Interviewer: The target is a DUF433 domain-containing protein from Cyanophyceae: MALASNGQTAIIRTERGLTIADTRITLYDVMDYLKAQYPPKFIRDAFNFTDAQIHAALSYIETHRTEVESEYQEV

The starting nanobody, numbered sequentially like the target, is: EVQLVESGGGLVQPGRSLTLSCAASGSIDSSYVMGWYRQAPGKQRELVAAIIGSLTEYADSVKGRFTISRDNAKNSIYLQMNSLRPEDTALYYCARRDLVNRRKAYWGQGTQVTVSS

Here is the predicted structure of the unmutated complex.
Amino acid sequence: MALASNGQTAIIRTERGLTIADTRITLYDVMDYLKAQYPPKFIRDAFNFTDAQIHAALSYIETHRTEVESEYQEV
Amino acid sequence: EVQLVESGGGLVQPGRSLTLSCAASGSIDSSYVMGWYRQAPGKQRELVAAIIGSLTEYADSVKGRFTISRDNAKNSIYLQMNSLRPEDTALYYCARRDLVNRRKAYWGQGTQVTVSS
């Protein structure tokens, strides 16, 4: 888990919205692929994410589904 | 600005093979996820196969029967479809999606595959 050693937030808010830390990839980018029926393993490998990064993204989406879906529709 | 043109569909008997082709007018390098989708009447469009660089992905229903490939020299992707079943009957679309930029995917017009006795 990426947060265990230094406490950094894995998902941050930038001017582009909810973003995977240390990347330019947003949760809305990940959602595009989820809605396009790509499995998480493919998404991880395509974006060159670590397991921690893809896990954090999926966990945040699941636990904040309504908020993320609302923002997804606006972007 | 990117045009995708599918070809190779047709009417075939169950158990036979077809190869679909998709020619692109724009780049299909590793910056793009290229994919084959299909839509049968009354059903939602579904992902069949995708490729980016050397990474491939297949729907469970086609694993072991279908193979996606890319030919950079011909700026084309292909779908080799073996052991075709009636359930594979659908309009097959080629799609291109930017990996890192959030944009709508580009789609072809589709090519019909009909698997029937």

Designer: Every structure and outcome here comes from prediction, not from experiment.

Interviewer: The first step is L99S, at a CDR3 leucine resting against target A46 and F47. Does predicted binding go down?

Designer: Yes, it goes down, and the start remains the incumbent. No reliable pose emerges. Serine is probably too small and polar for that hydrophobic patch.

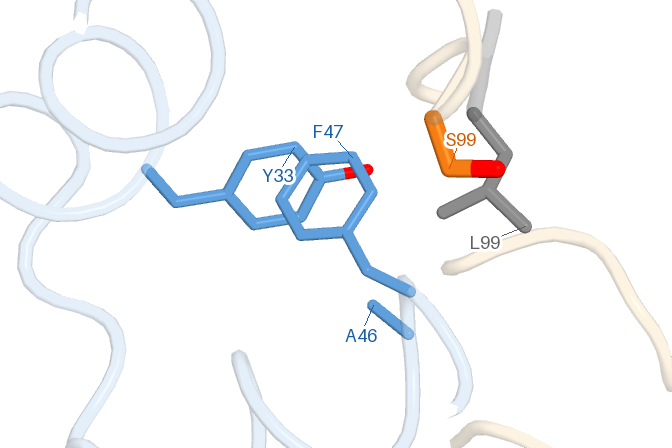
L99S beside target Y33, A46 and F47, with the old side chain gray, the new one orange and target residues blue. Throughout, dashed lines are the polar contacts of just the one model drawn; a bond that most other predictions lack is treated as absent in the text.

Interviewer: Binder V33, in CDR1, touches target Y33, Y38 and F42. Does V33Y strengthen the modelled hold?

Designer: No, predicted binding gets weaker, and the binder's placement becomes uncertain. Another ring may crowd those aromatic residues.

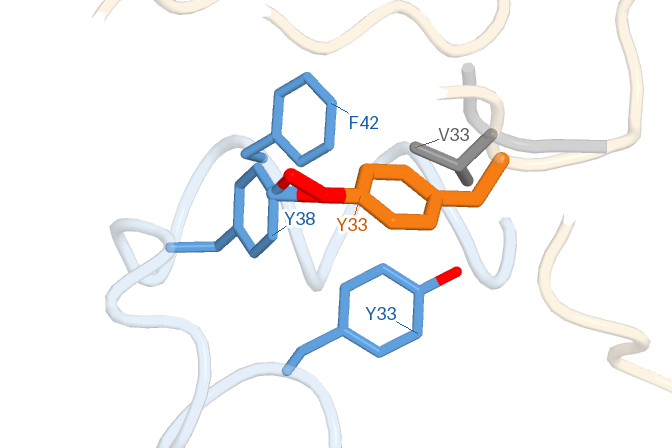
V33Y with target Y33, Y38 and F42.

Interviewer: R102 in CDR3 forms a salt bridge with target D32, hydrogen-bonds to the Y28 backbone and touches Y28, D29 and Y72. Would R102A be an upgrade?

Designer: Yes, a predicted upgrade, and the new incumbent. The pose shifts, setting A102 against target D32, Y33 and Y38 and pairing binder E57 with target K41. Arginine may have favored a poorer orientation despite its contacts.

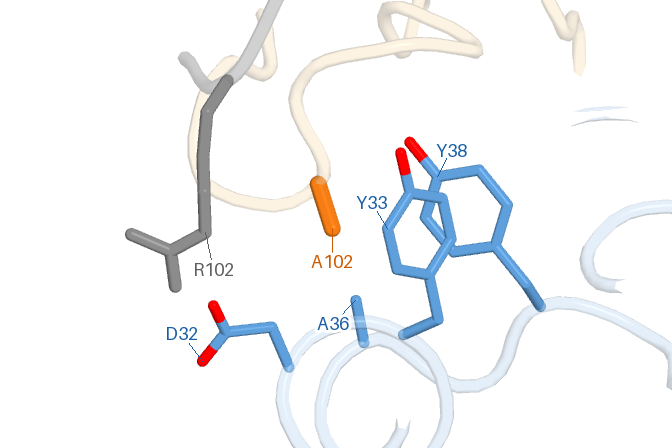
R102A with target D32, Y33, A36 and Y38, the old binder overlaid on the new pose.

Interviewer: After A102V, at that same alanine, does binding go down?

Designer: Yes, predicted binding falls sharply. Valine keeps target D32 and Y33 but loses Y38. Its branching close to the backbone may fit badly here.

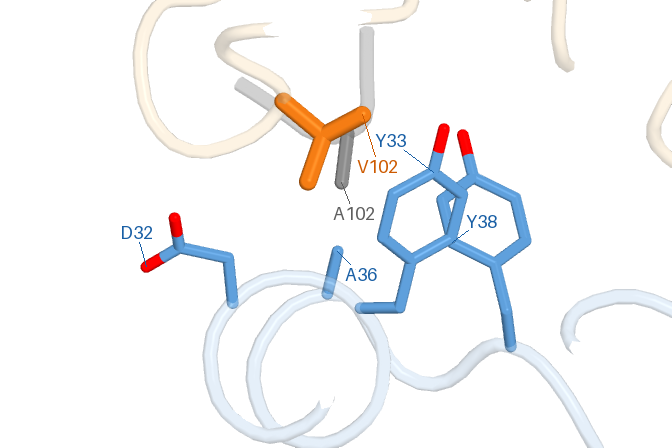
A102V with target D32, Y33, A36 and Y38.

Interviewer: Next in CDR3, R103 has a salt bridge with target D32. Does R103N strengthen the hold?

Designer: No, modelled binding weakens. Asparagine makes no lasting contact with the target, probably lacking both the reach and the charge.

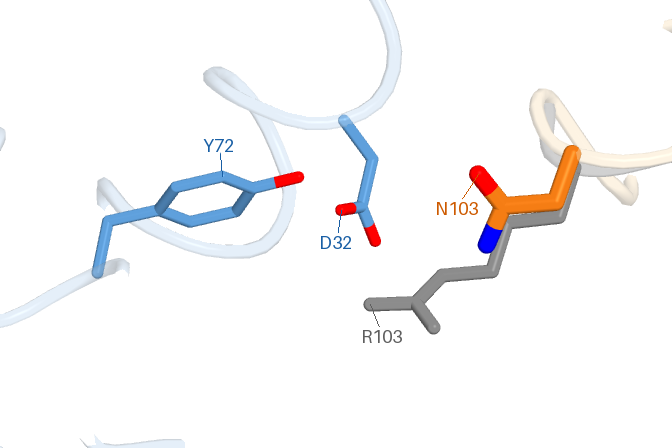
R103N with target D32 and Y72.

Interviewer: Suppose I52K, R97Y and D98N come together. In CDR2, I52 touches target F42. In CDR3, R97 touches target A36 and Y38 and bonds to the A36 backbone, while D98's backbone bonds to target Y38. An upgrade?

Designer: No, a predicted downgrade. K52 adds a salt bridge to target D45, Y97 trades target A36 for Q37, and N98 keeps its bond. Framework L47 loses a backbone bond to target Q37. No single edit can be blamed.

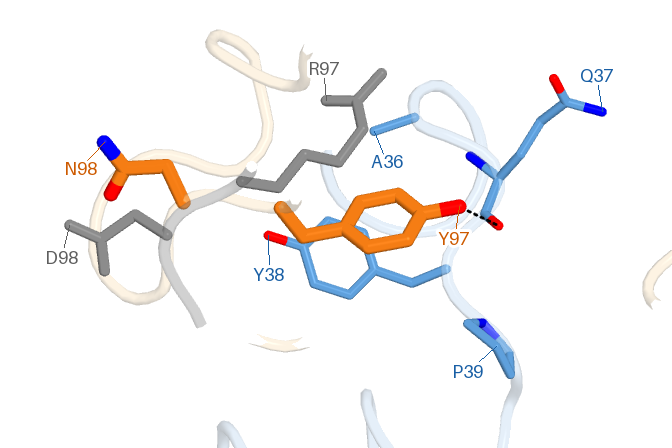
R97Y and D98N with target A36, Q37, Y38 and P39.

Interviewer: E57 in CDR2 lies against target P39, K41 and F42, with that salt bridge to K41. After E57Y, does binding go down?

Designer: No, predicted binding rises greatly, making this the incumbent. The pose shifts, with tyrosine against target P39 and F42. A ring may suit those nonpolar surfaces well enough to outweigh the lost salt bridge.

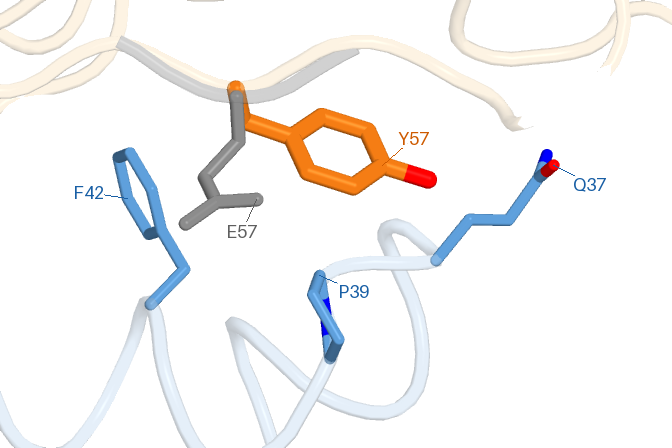
E57Y with target Q37, P39 and F42, the old binder overlaid on the new pose.

Interviewer: Binder D98 now only grazes target Y33. Does D98N alone strengthen the hold?

Designer: No, computed binding stays roughly where it was, and the incumbent stands. Asparagine is equally peripheral, so the charge seems unimportant.

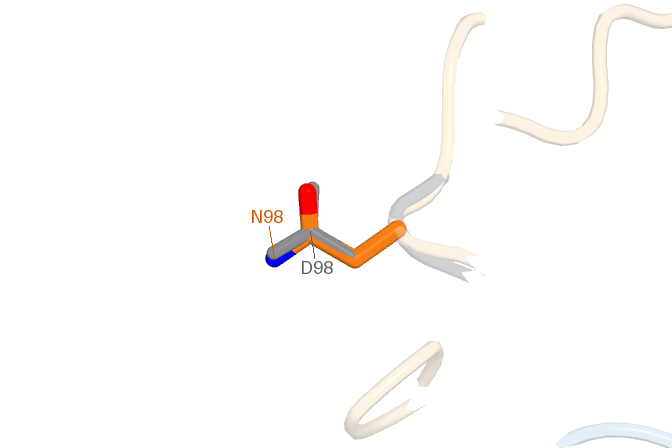
D98N, with no target residue near enough to draw.

Interviewer: Binder R103 now holds target D32 by a salt bridge and a backbone hydrogen bond, rests on and bonds to Y72, and bonds to the Y72 and V75 backbones. Would R103I be an upgrade?

Designer: No, a large predicted downgrade. Isoleucine touches target D32 and keeps that backbone bond, but loses the rest. Those interactions apparently need arginine's long, charged side chain.

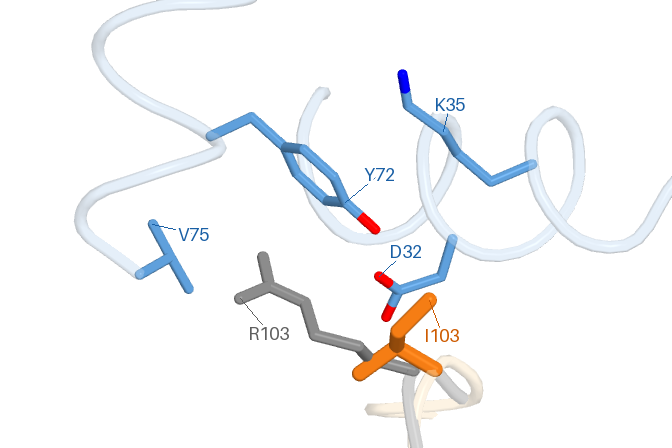
R103I with target D32, K35, Y72 and V75.

Interviewer: Binder V33 sits among target Y33, Y38 and F42. After V33F, does binding go down?

Designer: Yes, it goes down in the prediction. Phenylalanine keeps those neighbors and reaches target A46, but binder A50 loses target F42, and R103 loses a hydrogen bond to target Y72. The bulk may disturb the fit elsewhere.

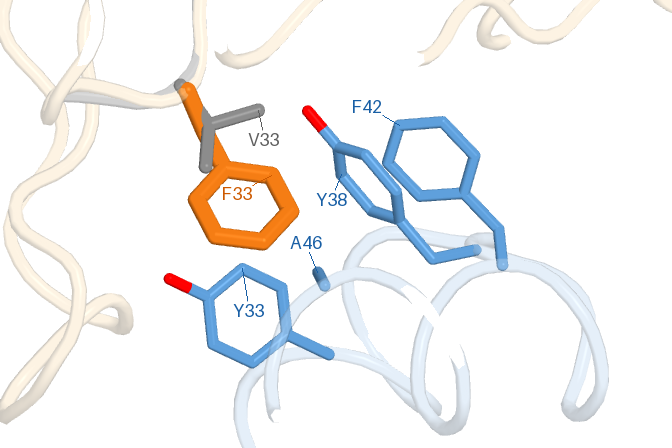
V33F with target Y33, Y38, F42 and A46.

Interviewer: In CDR3, L99 touches target A46 and F47 and bonds through its backbone to target Y33, N101 skims target D29 and D32, and R103 engages target D32, Y72 and V75. Do L99Q, N101L and R103Q together strengthen the hold?

Designer: No, predicted binding gets far weaker. Q99 exchanges hydrophobic packing for a bond to the target's A46 backbone, and L101 hardly reaches D32. Q103 contacts target D32 and Y72 without a salt bridge. The losses at 99 and 103 could both contribute.

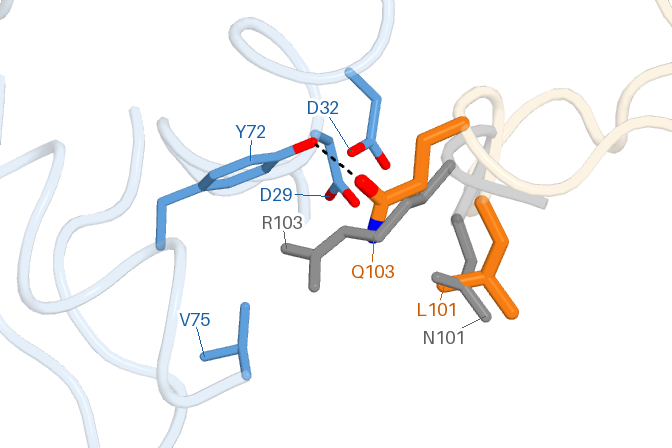
R103Q and N101L with target D29, D32, Y72 and V75.

Interviewer: Suppose A50V, I52V and A102Y are swapped in. In CDR2, A50 touches target Y38 and F42, and I52 touches F42. Binder A102 meets target Y33 and bonds through its backbone to D32. An upgrade?

Designer: Yes, a predicted upgrade, and all three join the incumbent. The valines keep the same partners, while Y102 spreads over target D32, Y33, A36 and Y38 and hydrogen-bonds to Y38. Binder V33 loses its packing. Tyrosine's broad coverage may help, though this step cannot apportion credit.

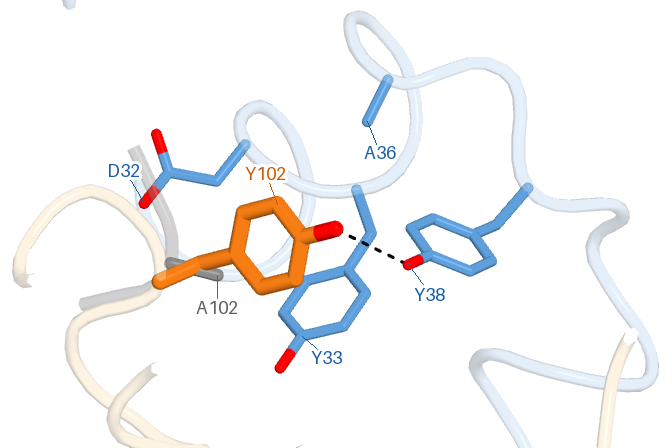
A102Y with target D32, Y33, A36 and Y38.

Interviewer: Binder L99 now leans on target F47, its backbone still bonded to target Y33. After L99S in this setting, does binding go down?

Designer: Yes, modelled binding drops steeply, with no dependable pose. Serine could make the same backbone bond, so the hydrophobic side chain is probably what matters.

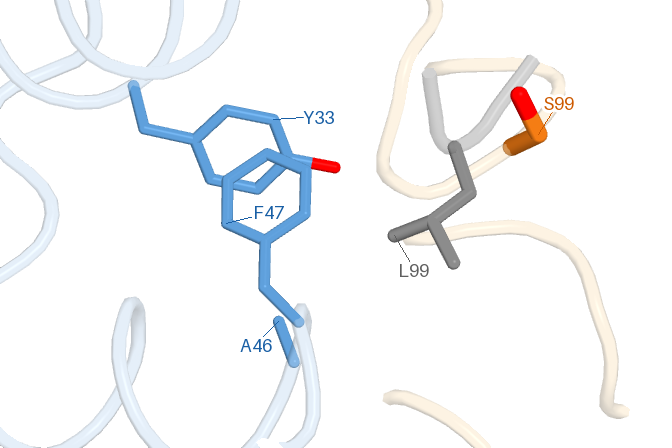
L99S with target Y33, A46 and F47.

Interviewer: Binder Y102 covers target D32, Y33, A36 and Y38. Does Y102S strengthen the hold?

Designer: No, predicted binding is much weaker. Serine touches only target Y33, and the hydrogen bond to Y38 disappears. A hydroxyl seems insufficient without the ring to position it and supply packing.

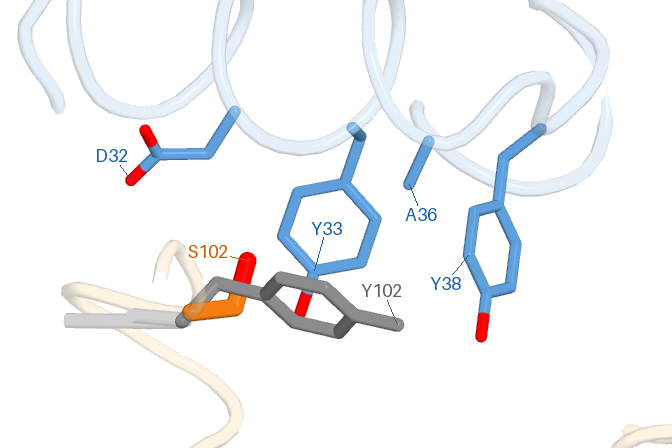
Y102S with target D32, Y33, A36 and Y38.

Interviewer: Binder Y57 lies across target Y38, P39 and F42. Would swapping in Y57I be an upgrade?

Designer: No, a severe computed downgrade, leaving no trustworthy pose. Hydrophobicity alone appears inadequate, and the flat ring may be what fits.

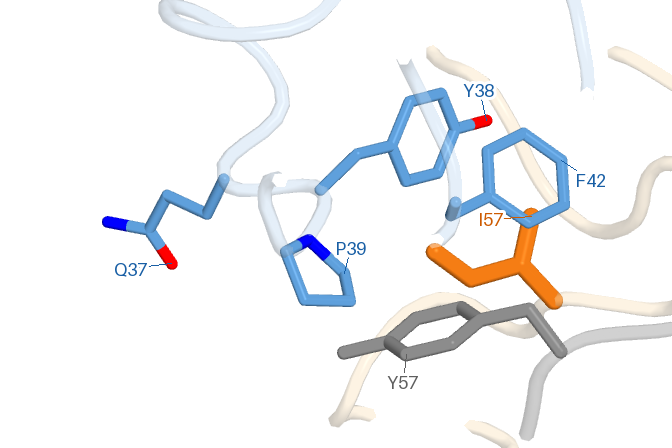
Y57I with target Q37, Y38, P39 and F42.

Interviewer: Binder D98 still just brushes target Y33. After D98L, does binding go down?

Designer: No, predicted binding stays level, and the incumbent keeps its aspartate. Leucine makes the same glancing contact, suggesting this side chain contributes little.

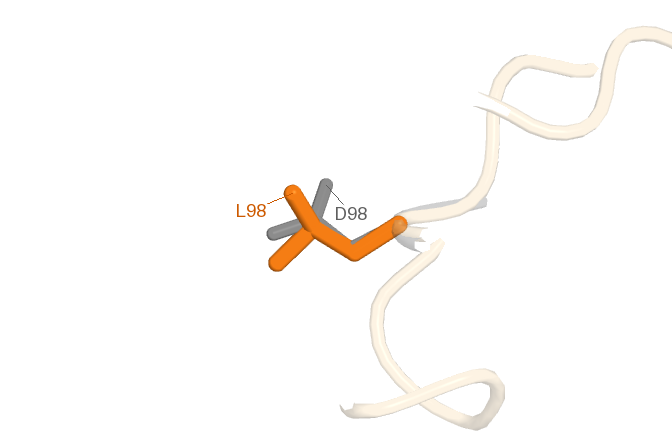
D98L, with no target residue near enough to draw.

Interviewer: Binder R103 lies along target D32 and Y72, retaining its salt bridge to D32. Does R103L strengthen the hold?

Designer: No, expected binding gets far weaker. Leucine scarcely meets either residue, and binder Y102 loses target A36. The missing charge pair is again the likely cause.

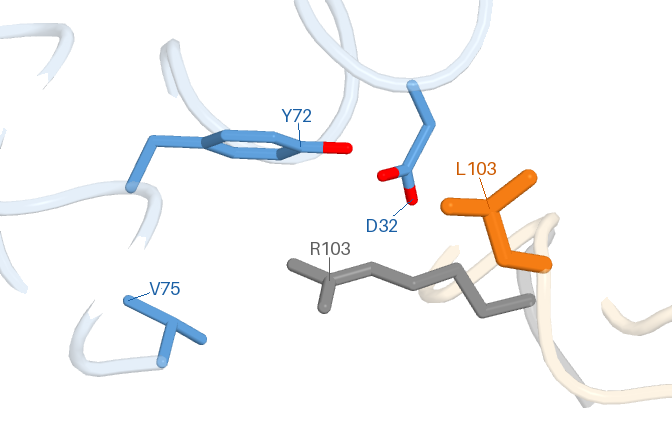
R103L with target D32, Y72 and V75.

Interviewer: Suppose R103Y replaces that same arginine against target D32 and Y72. Would that be an upgrade?

Designer: No, a large predicted downgrade, and the binder cannot be placed with confidence. A neutral ring presumably cannot replace a positive charge beside aspartate.

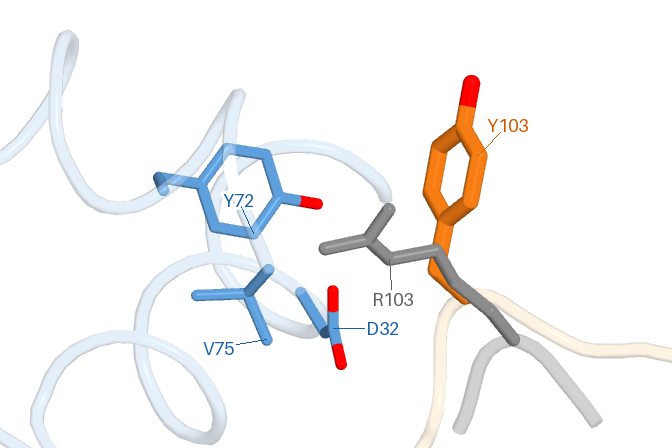
R103Y with target D32, Y72 and V75.

Interviewer: Binder V33 now makes only faint contact with target Y33. After V33R, does binding go down?

Designer: Yes, predicted binding falls a long way. There is no reliable pose to explain it, but a long, charged side chain may be hard to accommodate near the target's aromatic patch.

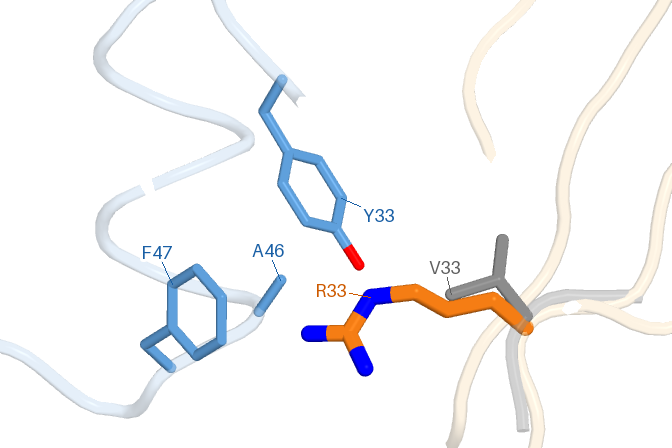
V33R with target Y33, A46 and F47, the variant overlaid on the earlier design's pose.

Interviewer: Which design comes out best overall?

Designer: The one carrying A50V, I52V, E57Y and R102Y relative to the start. It is predicted to bind far better than the start, with a confidently modelled interface: EVQLVESGGGLVQPGRSLTLSCAASGSIDSSYVMGWYRQAPGKQRELVAVIVGSLTYYADSVKGRFTISRDNAKNSIYLQMNSLRPEDTALYYCARRDLVNYRKAYWGQGTQVTVSS

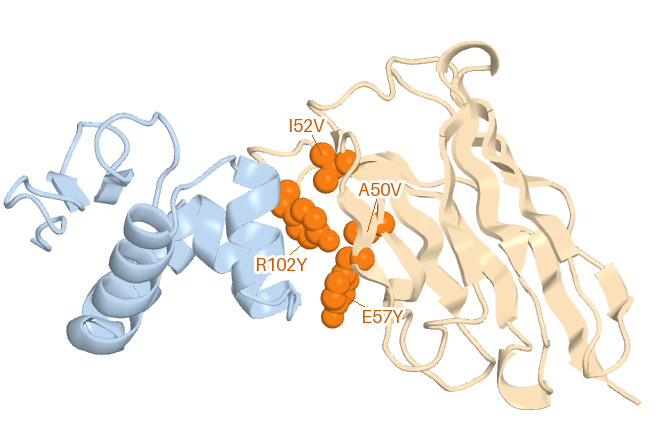
The final complex, with the target pale blue, the binder pale orange and side chains that differ from the start as orange spheres.

Interviewer: What does this target want from a binder?

Designer: The predictions favor covering the target's nonpolar surface and pairing a charge beside it. That means tyrosine at binder 57 against target Y38, P39 and F42, tyrosine at 102 across target D32, Y33, A36 and Y38, and leucine at 99 against target F47. Arginine at 103 pairs with target D32, and every variant replacing it fares worse.

Smaller hydrophobic residues complete the modelled interface, with binder L47, V50, V52 and L55 around target Y38 and F42, and V100 on target I25, though none is tested alone. Binder 98 tolerates aspartate, asparagine or leucine.

The predictions argue against bulky residues at binder 33, serine at 99, glutamate or isoleucine at 57, arginine, valine or serine at 102, and losing the positive charge at 103.